# Side-chain changes in a minibinder against elongation factor P

The starting design is a 93-residue, three-helix minibinder that rests its first two helices against strands and loops of bacterial elongation factor P. All structures and binding outcomes described here come from computation, with none measured by experiment.

Target sequence: MIDATDCKKGAKLLYRGEPHVVVEYQHMKPGKGAAFVRLKLRNLISRSMFEQTFRTEEKFEDPGLDYRTMQYLYHDGDKYVFMDQESYEEVAIEPELLEEVKDYLKEQLEYLMLYWNNRLLAVTPPMHLALKVVDTPPGVRGDTAQGSGTKPATLETGLVIQVPLFVNIDDTIKVDTRDGKYIERILK

Starting design: SLDEKEIAAADERLEVLRQLLELLRNAPLGRAQSAYNWFELNFKAALSYMERVISEAENPELRRQMERRKEELEDLGEQAKEVHERKMAELRQ

Predicted structure:
Amino acid sequence: MIDATDCKKGAKLLYRGEPHVVVEYQHMKPGKGAAFVRLKLRNLISRSMFEQTFRTEEKFEDPGLDYRTMQYLYHDGDKYVFMDQESYEEVAIEPELLEEVKDYLKEQLEYLMLYWNNRLLAVTPPMHLALKVVDTPPGVRGDTAQGSGTKPATLETGLVIQVPLFVNIDDTIKVDTRDGKYIERILK
Amino acid sequence: SLDEKEIAAADERLEVLRQLLELLRNAPLGRAQSAYNWFELNFKAALSYMERVISEAENPELRRQMERRKEELEDLGEQAKEVHERKMAELRQ
């Protein structure tokens, strides 16, 4: 049980039978009247957000979230197979659950899995990944307009992003997995 | 707005670090170093993002809000360091 006054940003709580995370917290002490807490909550199943006030005496249950680190092994043609890094058991995950991260799946990398009641709710890749460029057009001439242009590059995972014109096939680049953008070229 | 998107992006990164801190806290002693390495990798990425936004922000409110997120990140880093050091000390005993 956690008191409403302790539900700071990032606290996890059970609300209406579903896991939520606190996105914003305000403790309100009006000049007259009882203090209350205003929470902005995100439902971890539906992803919807809402704000609500609670009395300071309100208590919430711990939702019982389970975080697991899993290493991506291979795609078997049907499902994506990972190895749980604590139990070393293989876990096959449906493609539909990985749609948002599929372009960041690289064999041998580790991923953070969020479970609730033995159901997978979210998969989090590392924030930065080093990925090899497998296709990109040649750079353009330097006599174009001021400022560097960009060009598409296809990476080893199938992800297509915009890169600077100096990037070549077989380069390894660092990519931000949160927004899918080029960060830098990794030099040997 | 673009500023609201930057704040939301910072909050998303903080949430990942909170999840990784929980993973580290619950890690068996034999997995503590690996869990900490995971945390540190993502901590550095989040810090780099926040410092860039702070340095490039023209809006003082965005800068102030991002500086608060950076302070939260640094606090998570201190907690992770404390947990890791405690687990390493237990492992060596």
């Amino acid at each position: 049980m956690i008191d409403a006054t302790d539900c700071k940003k990032g606290a996890k709580l059970l609300y209406r039978g579903e896991p939520h995370v606190v996105v914003e917290y305000q403790h309100m002490k009006p000049g007259k009247g009882a203090a209350f807490v205003r929470l902005k909550l995100r439902n971890l199943i539906s992803r919807s957000m809402f704000e609500q006030t609670f009395r300071t005496e309100e208590k919430f249950e711990d939702p019982g979230l389970d975080y697991r680190t899993m290493q991506y092994l291979y795609h078997d043609g049907d499902k994506y197979v990972f190895m749980d890094q604590e139990s070393y058991e293989e876990v096959a995950i449906e493609p539909e659950l990985l749609e948002e991260v599929k372009d960041y799946l690289k064999e041998q990398l580790e991923y953070l899995m969020l479970y609730w009641n033995n159901r997978l709710l979210a998969v989090t890749p590392p924030m930065h990944l080093a990925l090899k460029v497998v296709d990109t057009p040649p750079g353009v001439r330097g006599d174009t307009a001021q400022g560097s242009g960009t060009k598409p590059a296809t990476l080893e995972t199938g992800l297509v992003i915009q890169v600077p014109l100096f990037v070549n096939i077989d380069d390894t680049i660092k990519v931000d997995t949160r927004d899918g953008k080029y960060i830098e070229r990794i030099l040997k | 707005s673009l500023d609201e998107k930057e704040i939301a992006a910072a909050d998303e990164r903080l949430e990942v670090l909170r999840q990784l801190l929980e993973l580290l806290r619950n890690a068996p002693l034999g997995r503590a170093q690996s869990a900490y390495n995971w945390f540190e990798l993502n901590f550095k990425a989040a810090l780099s993002y926040m410092e860039r936004v702070i340095s490039e922000a023209e809006n003082p409110e965005l800068r102030r809000q991002m500086e608060r997120r950076k302070e939260e990140l640094e606090d998570l880093g201190e907690q992770a360091k404390e947990v890791h050091e405690r687990k390493m000390a237990e492992l060596r005993q």

At the center of the site, target Met127 is surrounded by binder Arg13, Val16, Asn42, Ala45 and Ala46, and Asn42 also hydrogen bonds to its backbone. Binder Trp38 lies against target Thr69, Glu110, Tyr111 and Pro126, while binder Arg31 reaches from a loop to target Gln85. Along helix 1, binder Asp11, Glu12, Arg13 and Glu15 form salt bridges with target Lys9, Arg178, Asp176 and Lys12, respectively. Each design below makes changes to the running best, initially this starting binder, and is compared with it.

1. Leu23Ile/Arg31Asn/Glu71Arg gives a poorer predicted binder. Binder Leu23 only grazes the target, Glu71 has no steady partner, and Arg31 hydrogen bonds to the backbone of target Gln85. A shorter asparagine may fail to reach that far, but the variant cannot be placed reliably, so its contacts are unknown.

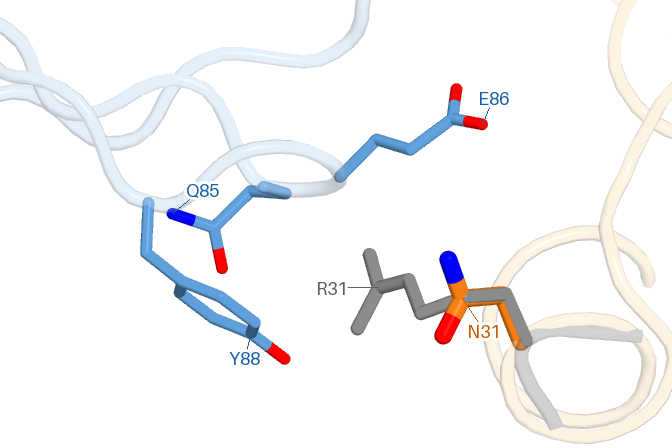
Arg31Asn overlaid on the earlier pose near target Gln85, Glu86 and Tyr88, with the old side chain gray, the new one orange and target residues blue. Throughout, dashed lines are the polar contacts of just the one model drawn; the description keeps to bonds found in a majority of the models.

2. With Glu15Lys/Leu20Val, the modelled interaction gets weaker. No dependable binding geometry emerges, though the old contacts suggest two costs in helix 1. Lysine at binder position 15 would turn a salt bridge with target Lys12 into a meeting of like charges, and valine at 20 offers less reach toward target Leu112.

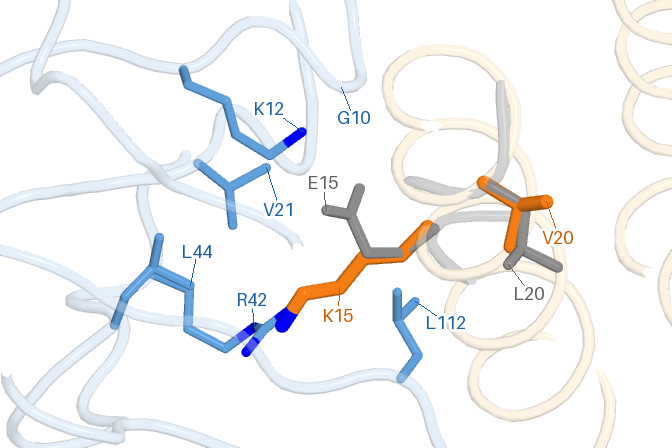
Glu15Lys/Leu20Val overlaid on the earlier pose, with target residues including Lys12 and Leu112.

3. Tyr49Trp/Glu71Arg is computed to be strongly favorable. Binder Tyr49 in helix 2 has no steady contact, whereas the larger tryptophan brushes target Asp176 and Asp179; position 71 in helix 3 remains unengaged. Elsewhere, binder Arg13 gains a salt bridge to target Asp179, and binder Leu17 and Leu23 settle against target Met127 and Tyr67, although binder Glu12 loses its bridge. The benefit may lie in these adjustments more than in the indole's light touch. This design becomes the running best.

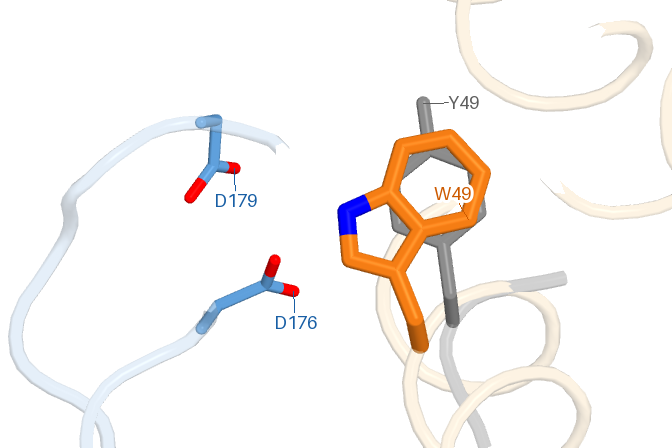
Tyr49Trp beside target Asp176 and Asp179.

4. Ala46Asn/Glu72Trp is heavily disfavored by the calculation. In the running best, the methyl group of binder Ala46 sits against target Met127, and binder Glu72 in helix 3 pairs with target Lys9. A larger, polar asparagine plausibly crowds the methionine, and tryptophan cannot supply the charge. The variant has no trustworthy placement in which to check either idea.

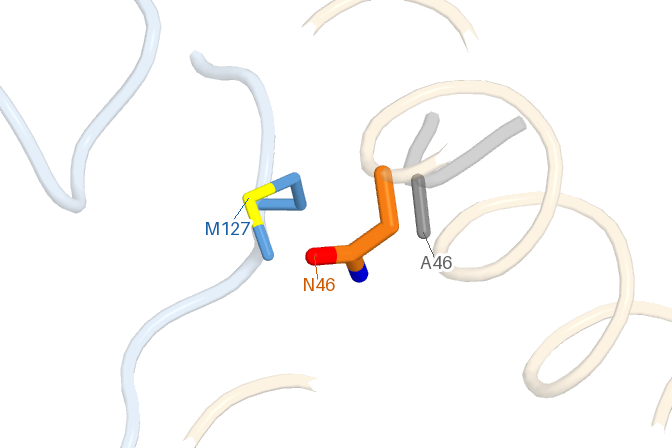
Ala46Asn next to target Met127.

5. Asn26Lys/Leu41Tyr makes a better predicted binder. Neither original residue holds a steady contact. Binder Lys26 now just reaches target Leu65, while Tyr41 in helix 2 lies against target His128 and hydrogen bonds to its backbone. A ring tipped with a hydroxyl can do both jobs, which may explain the gain, though the changes are not tested separately. Both are carried forward.

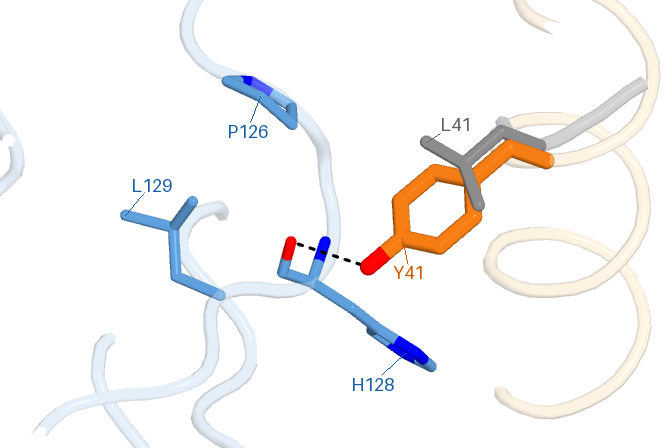
Leu41Tyr with target Pro126, His128 and Leu129.

6. The modelled interaction gets much weaker with Glu12Asp/Leu17Phe/Arg31Glu. Beforehand, binder Glu12 skims target Arg178, binder Leu17 meets target Met127, and binder Arg31 rests on target Gln85. The new arrangement is uncertain, but phenylalanine may be too bulky beside the methionine, and glutamate at 31 would bring negative charge near target Glu86.

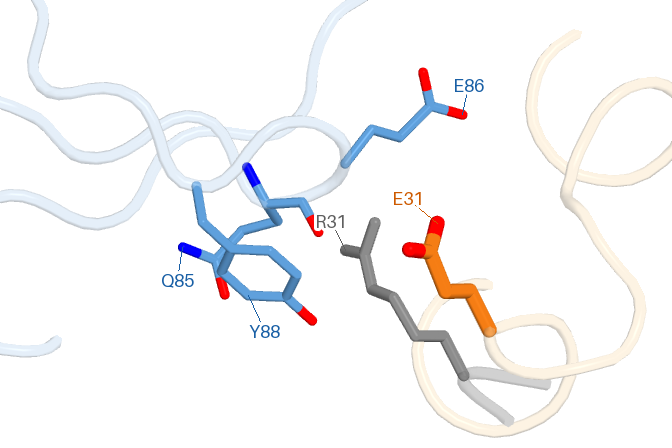
Arg31Glu near target Gln85, Glu86 and Tyr88.

7. Arg13Glu/Arg31Gln is computed to be very unfavorable. Binder Arg13 bridges target Asp176 and Asp179; glutamate instead pairs with target Arg178 and hydrogen bonds to target His128, but lies close to the like-charged Asp176. Binder Gln31 trades target Gln85 for a hydrogen bond to target Asp66. The binder shifts, and its Asp11 and Glu15 lose their salt bridges. The new contacts apparently fail to repay these losses.

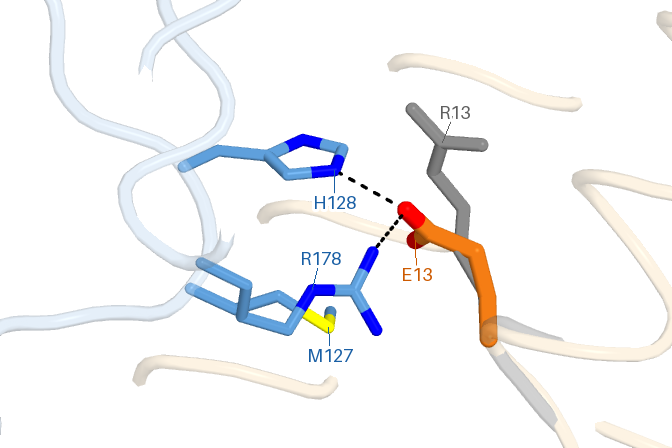
Arg13Glu with target Met127, His128 and Arg178, the old binder overlaid on the new pose.

8. Asp11Thr/Trp49Arg yields a far poorer predicted binder. Neutral threonine cannot keep the salt bridge from binder position 11 to target Lys9. Arginine at 49 might seem suited to target Asp176 and Asp179, which the tryptophan borders, yet no convincing complex results. Nearby opposite charges do not guarantee a useful pairing.

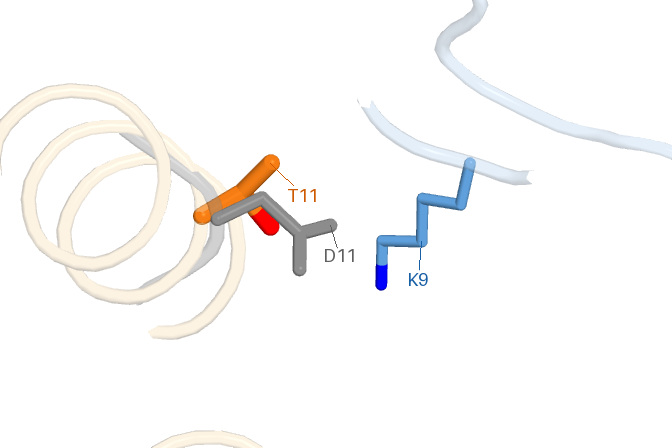
Asp11Thr overlaid on the earlier pose beside target Lys9.

9. The calculation strongly disfavors Arg13Ala/Tyr41Ile. The changes remove the salt bridges of binder Arg13 and the hydrogen bond from binder Tyr41 to the target backbone. The binder adopts a different pose, with Ala13 on target Phe166 and Ile41 lightly touching the region around target Gly149. This suggests that the lost polar contacts help specify where it sits.

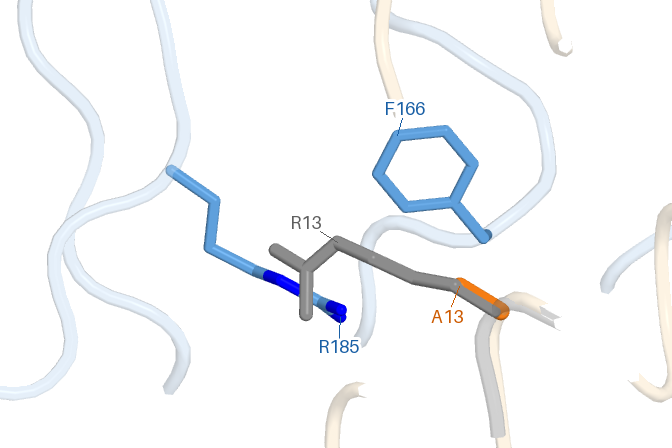
Arg13Ala with target Phe166 and Arg185, the old binder overlaid on the new pose.

10. Arg13Met/Trp38Pro/Ser55Glu weakens the modelled interaction. The binder again sits differently: its Met13 meets target Phe166, its Pro38 meets target Gly149, and position 55 still has no steady partner. Methionine lacks the charge for the target aspartates, while proline gives up the broad aromatic surface and may distort helix 2.

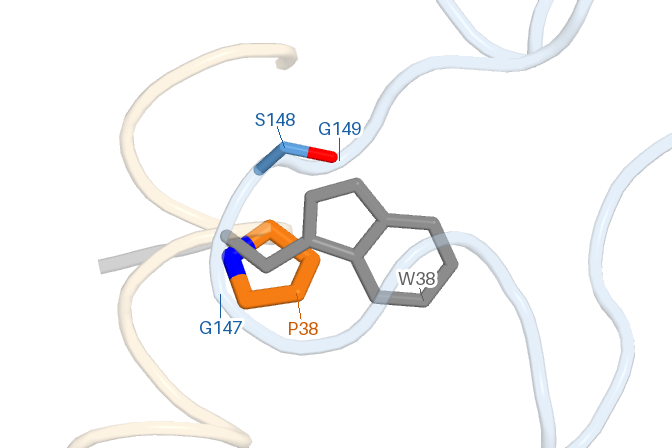
Trp38Pro with target Gly147, Ser148 and Gly149, the old binder overlaid on the new pose.

11. Arg13Trp/Arg52His is a much poorer predicted binder. Binder Arg52 has no steady contact in the running best, so position 13 is the likelier cause, though the variant's placement is unresolved. Tryptophan could in principle cover target Met127, but it is bulky and cannot form arginine's salt bridges.

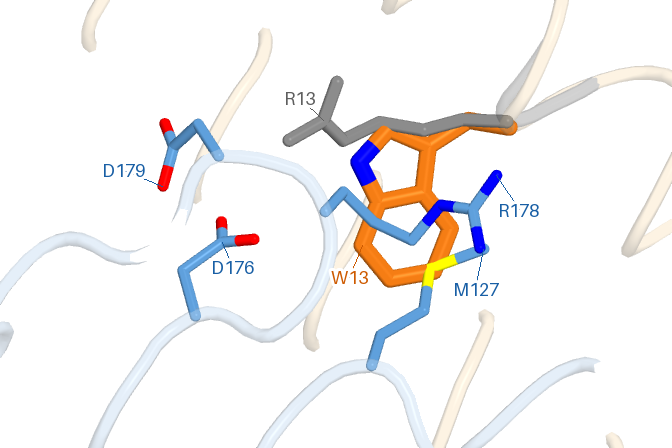
Arg13Trp overlaid on the earlier pose among target Met127, Asp176, Arg178 and Asp179.

12. Arg31Asn/Trp38Phe is computed to be unfavorable. Binder Phe38 keeps the contacts with target Thr69, Glu110 and Tyr111 but loses Leu112, and binder Asn31 only grazes target Gln85 and its neighbors. Although binder Tyr41 gains contact with target Pro126, the two smaller side chains seem to fill their sites less well.

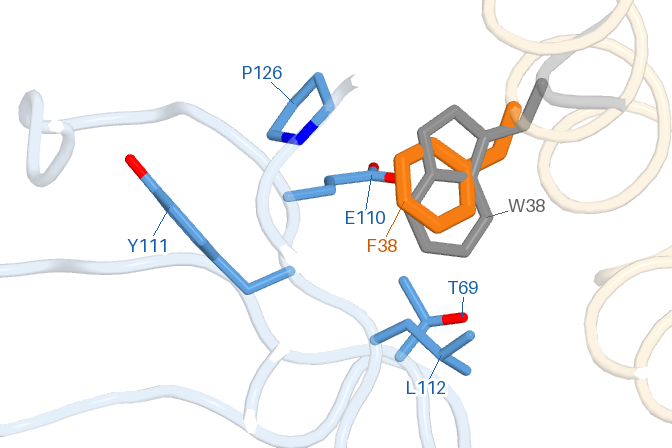
Trp38Phe with target Thr69, Glu110, Tyr111, Leu112 and Pro126.

13. With Leu20Met/Lys26Trp/Asn42Phe, the modelled interaction gets far weaker. Binder Leu20 normally meets target Leu112, binder Lys26 is peripheral, and binder Asn42 hydrogen bonds to the backbone of target Met127. A phenyl ring cannot replace the amide's bond and may crowd the center of the site. Without a reliable structure, the cost cannot be divided among the changes.

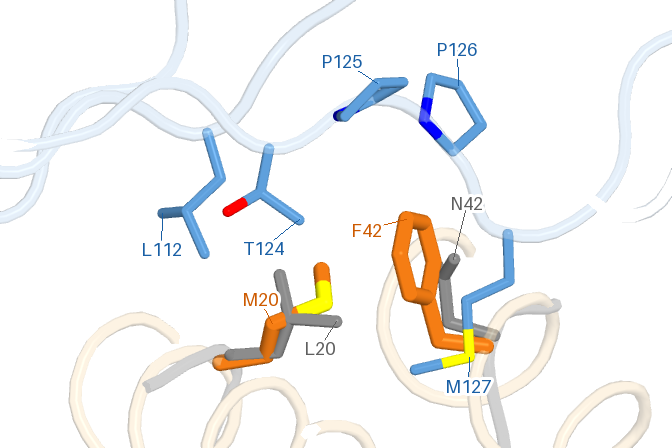
Asn42Phe/Leu20Met overlaid on the earlier pose near target Leu112 and Thr124 through Met127.

14. Asp11Ser/Leu23Ile/Ala45Glu is favored by the calculation. Binder Glu45 keeps alanine's packing against target Met127 and His128, and adds a hydrogen bond to that histidine and a salt bridge to target Lys174. Binder Ser11 gives up target Lys9, and binder Ile23 retains target Tyr67 but not Leu112. As the pose shifts, binder Arg13 gains a hydrogen bond to target His128 but loses target Asp179, and binder Glu15 loses its bridge. The glutamate's new bonds plausibly outweigh these losses, and all three changes enter the running best.

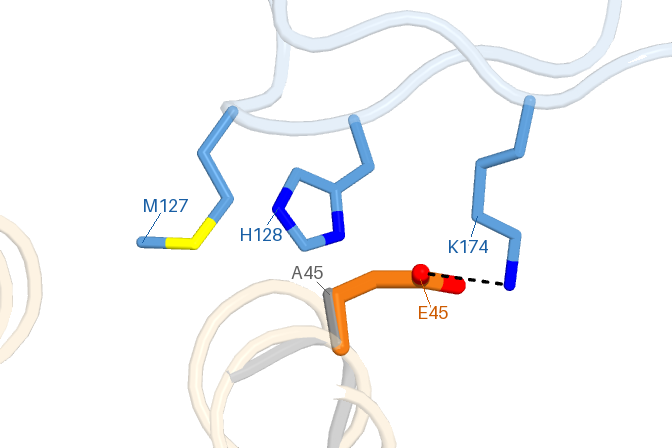
Ala45Glu with target Met127, His128 and Lys174, the old binder overlaid on the new pose.

15. Arg13Glu/Arg31Gln, applied to this running best, is computed to be unfavorable. Binder Glu13 keeps contact with target Met127 and His128 and pairs with target Arg178, but faces target Asp176 with a like charge. Binder Arg31, by now bridged to target Asp84 despite the nearby positive target Arg68, becomes a glutamine with only glancing contacts. Binder Glu45 also loses its hydrogen bond. The lost pairings with the two aspartates probably matter.

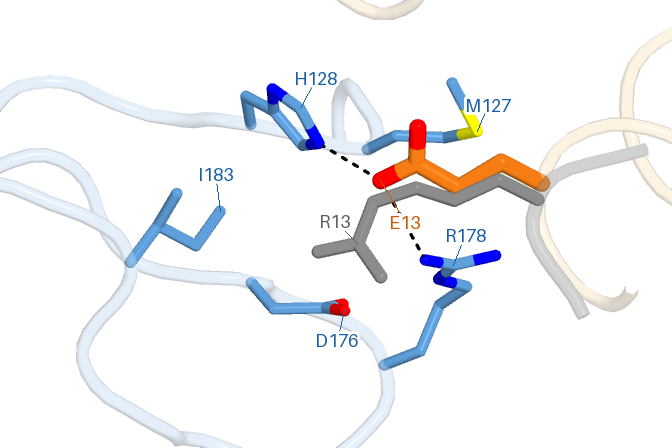
Arg13Glu among target Met127, His128, Asp176, Arg178 and Ile183.

16. Arg31Asn/Glu45Ala greatly weakens the modelled interaction. The changes remove salt bridges to target Asp84 and Lys174, and no well-defined complex remains. Earlier designs accommodate alanine at binder position 45, so the large loss may reflect giving up both attachments at once.

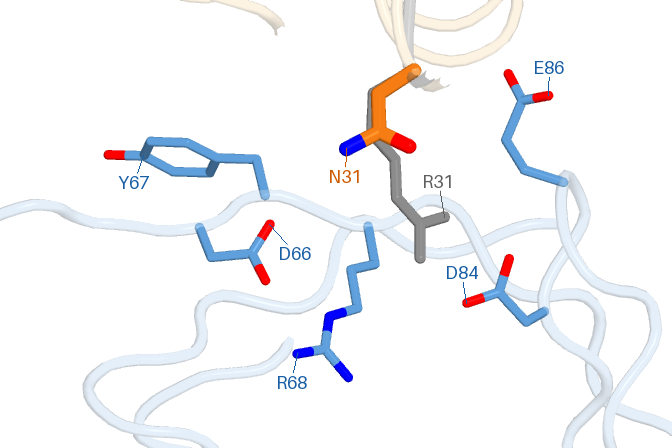
Arg31Asn overlaid on the earlier pose, with target residues including Arg68, Asp84 and Glu86.

17. Arg13Met/Trp38Glu is sharply disfavored by the calculation. Binder Met13 still touches target Met127 but makes none of arginine's polar bonds. In a different pose, binder Glu38 leaves the tryptophan's patch for a salt bridge with target Lys12 and a hydrogen bond to target Tyr67. A carboxylate is probably a poor substitute for an indole against leucine and proline.

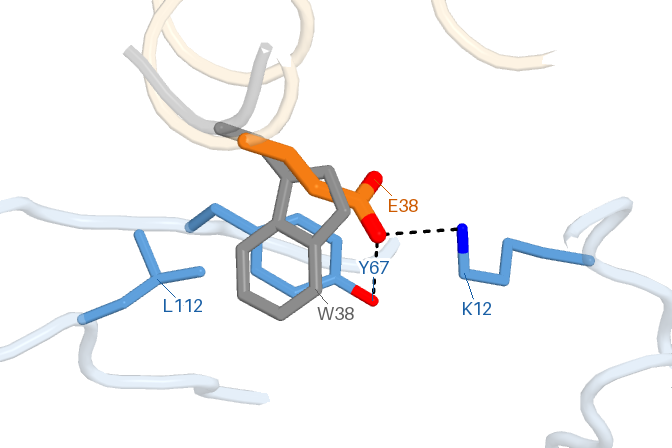
Trp38Glu with target Lys12, Tyr67 and Leu112, the old binder overlaid on the new pose.

Design 14 ranks highest overall and is a far better predicted binder than the start. It carries Asp11Ser/Leu23Ile/Asn26Lys/Leu41Tyr/Ala45Glu/Tyr49Trp/Glu71Arg, and its interface is modelled with confidence.

Final sequence: SLDEKEIAAASERLEVLRQLLEILRKAPLGRAQSAYNWFEYNFKEALSWMERVISEAENPELRRQMERRKRELEDLGEQAKEVHERKMAELRQ

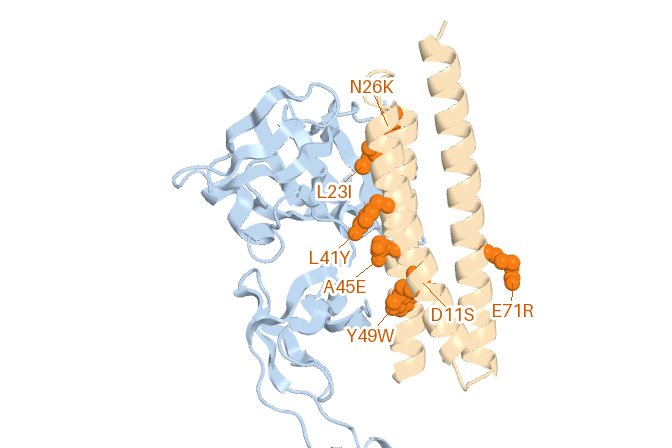
The whole final complex, with the target pale blue, the binder pale orange and side chains that differ from the start as orange spheres.

The predictions favor a binder that encloses target Met127 and His128. Compact nonpolar binder residues, Val16 and Ala46, lie against the methionine, and binder Trp49 covers the histidine. Binder Asn42 and Tyr41 provide hydrogen bonds to the backbone of this target loop. Alongside, binder position 38 calls for a large aromatic side chain spanning target Glu110, Tyr111, Leu112, Pro125 and Pro126, while an aliphatic residue at binder position 23 meets target Tyr67.

Around this center, the predictions favor long side chains of complementary charge: binder Arg13 for target Asp176, binder Arg31 for target Asp84, and binder Glu45 for target Lys174. In the final model, binder Arg52 also pairs with target Glu184, and binder Ser34 hydrogen bonds to target Glu86. Because every design combines changes, preferences at single positions remain inferences. On that footing, the calculations advise against removing or reversing the charge at binder positions 13 and 31, shrinking or charging position 38, and putting bulkier side chains at 42 or 46 beside target Met127.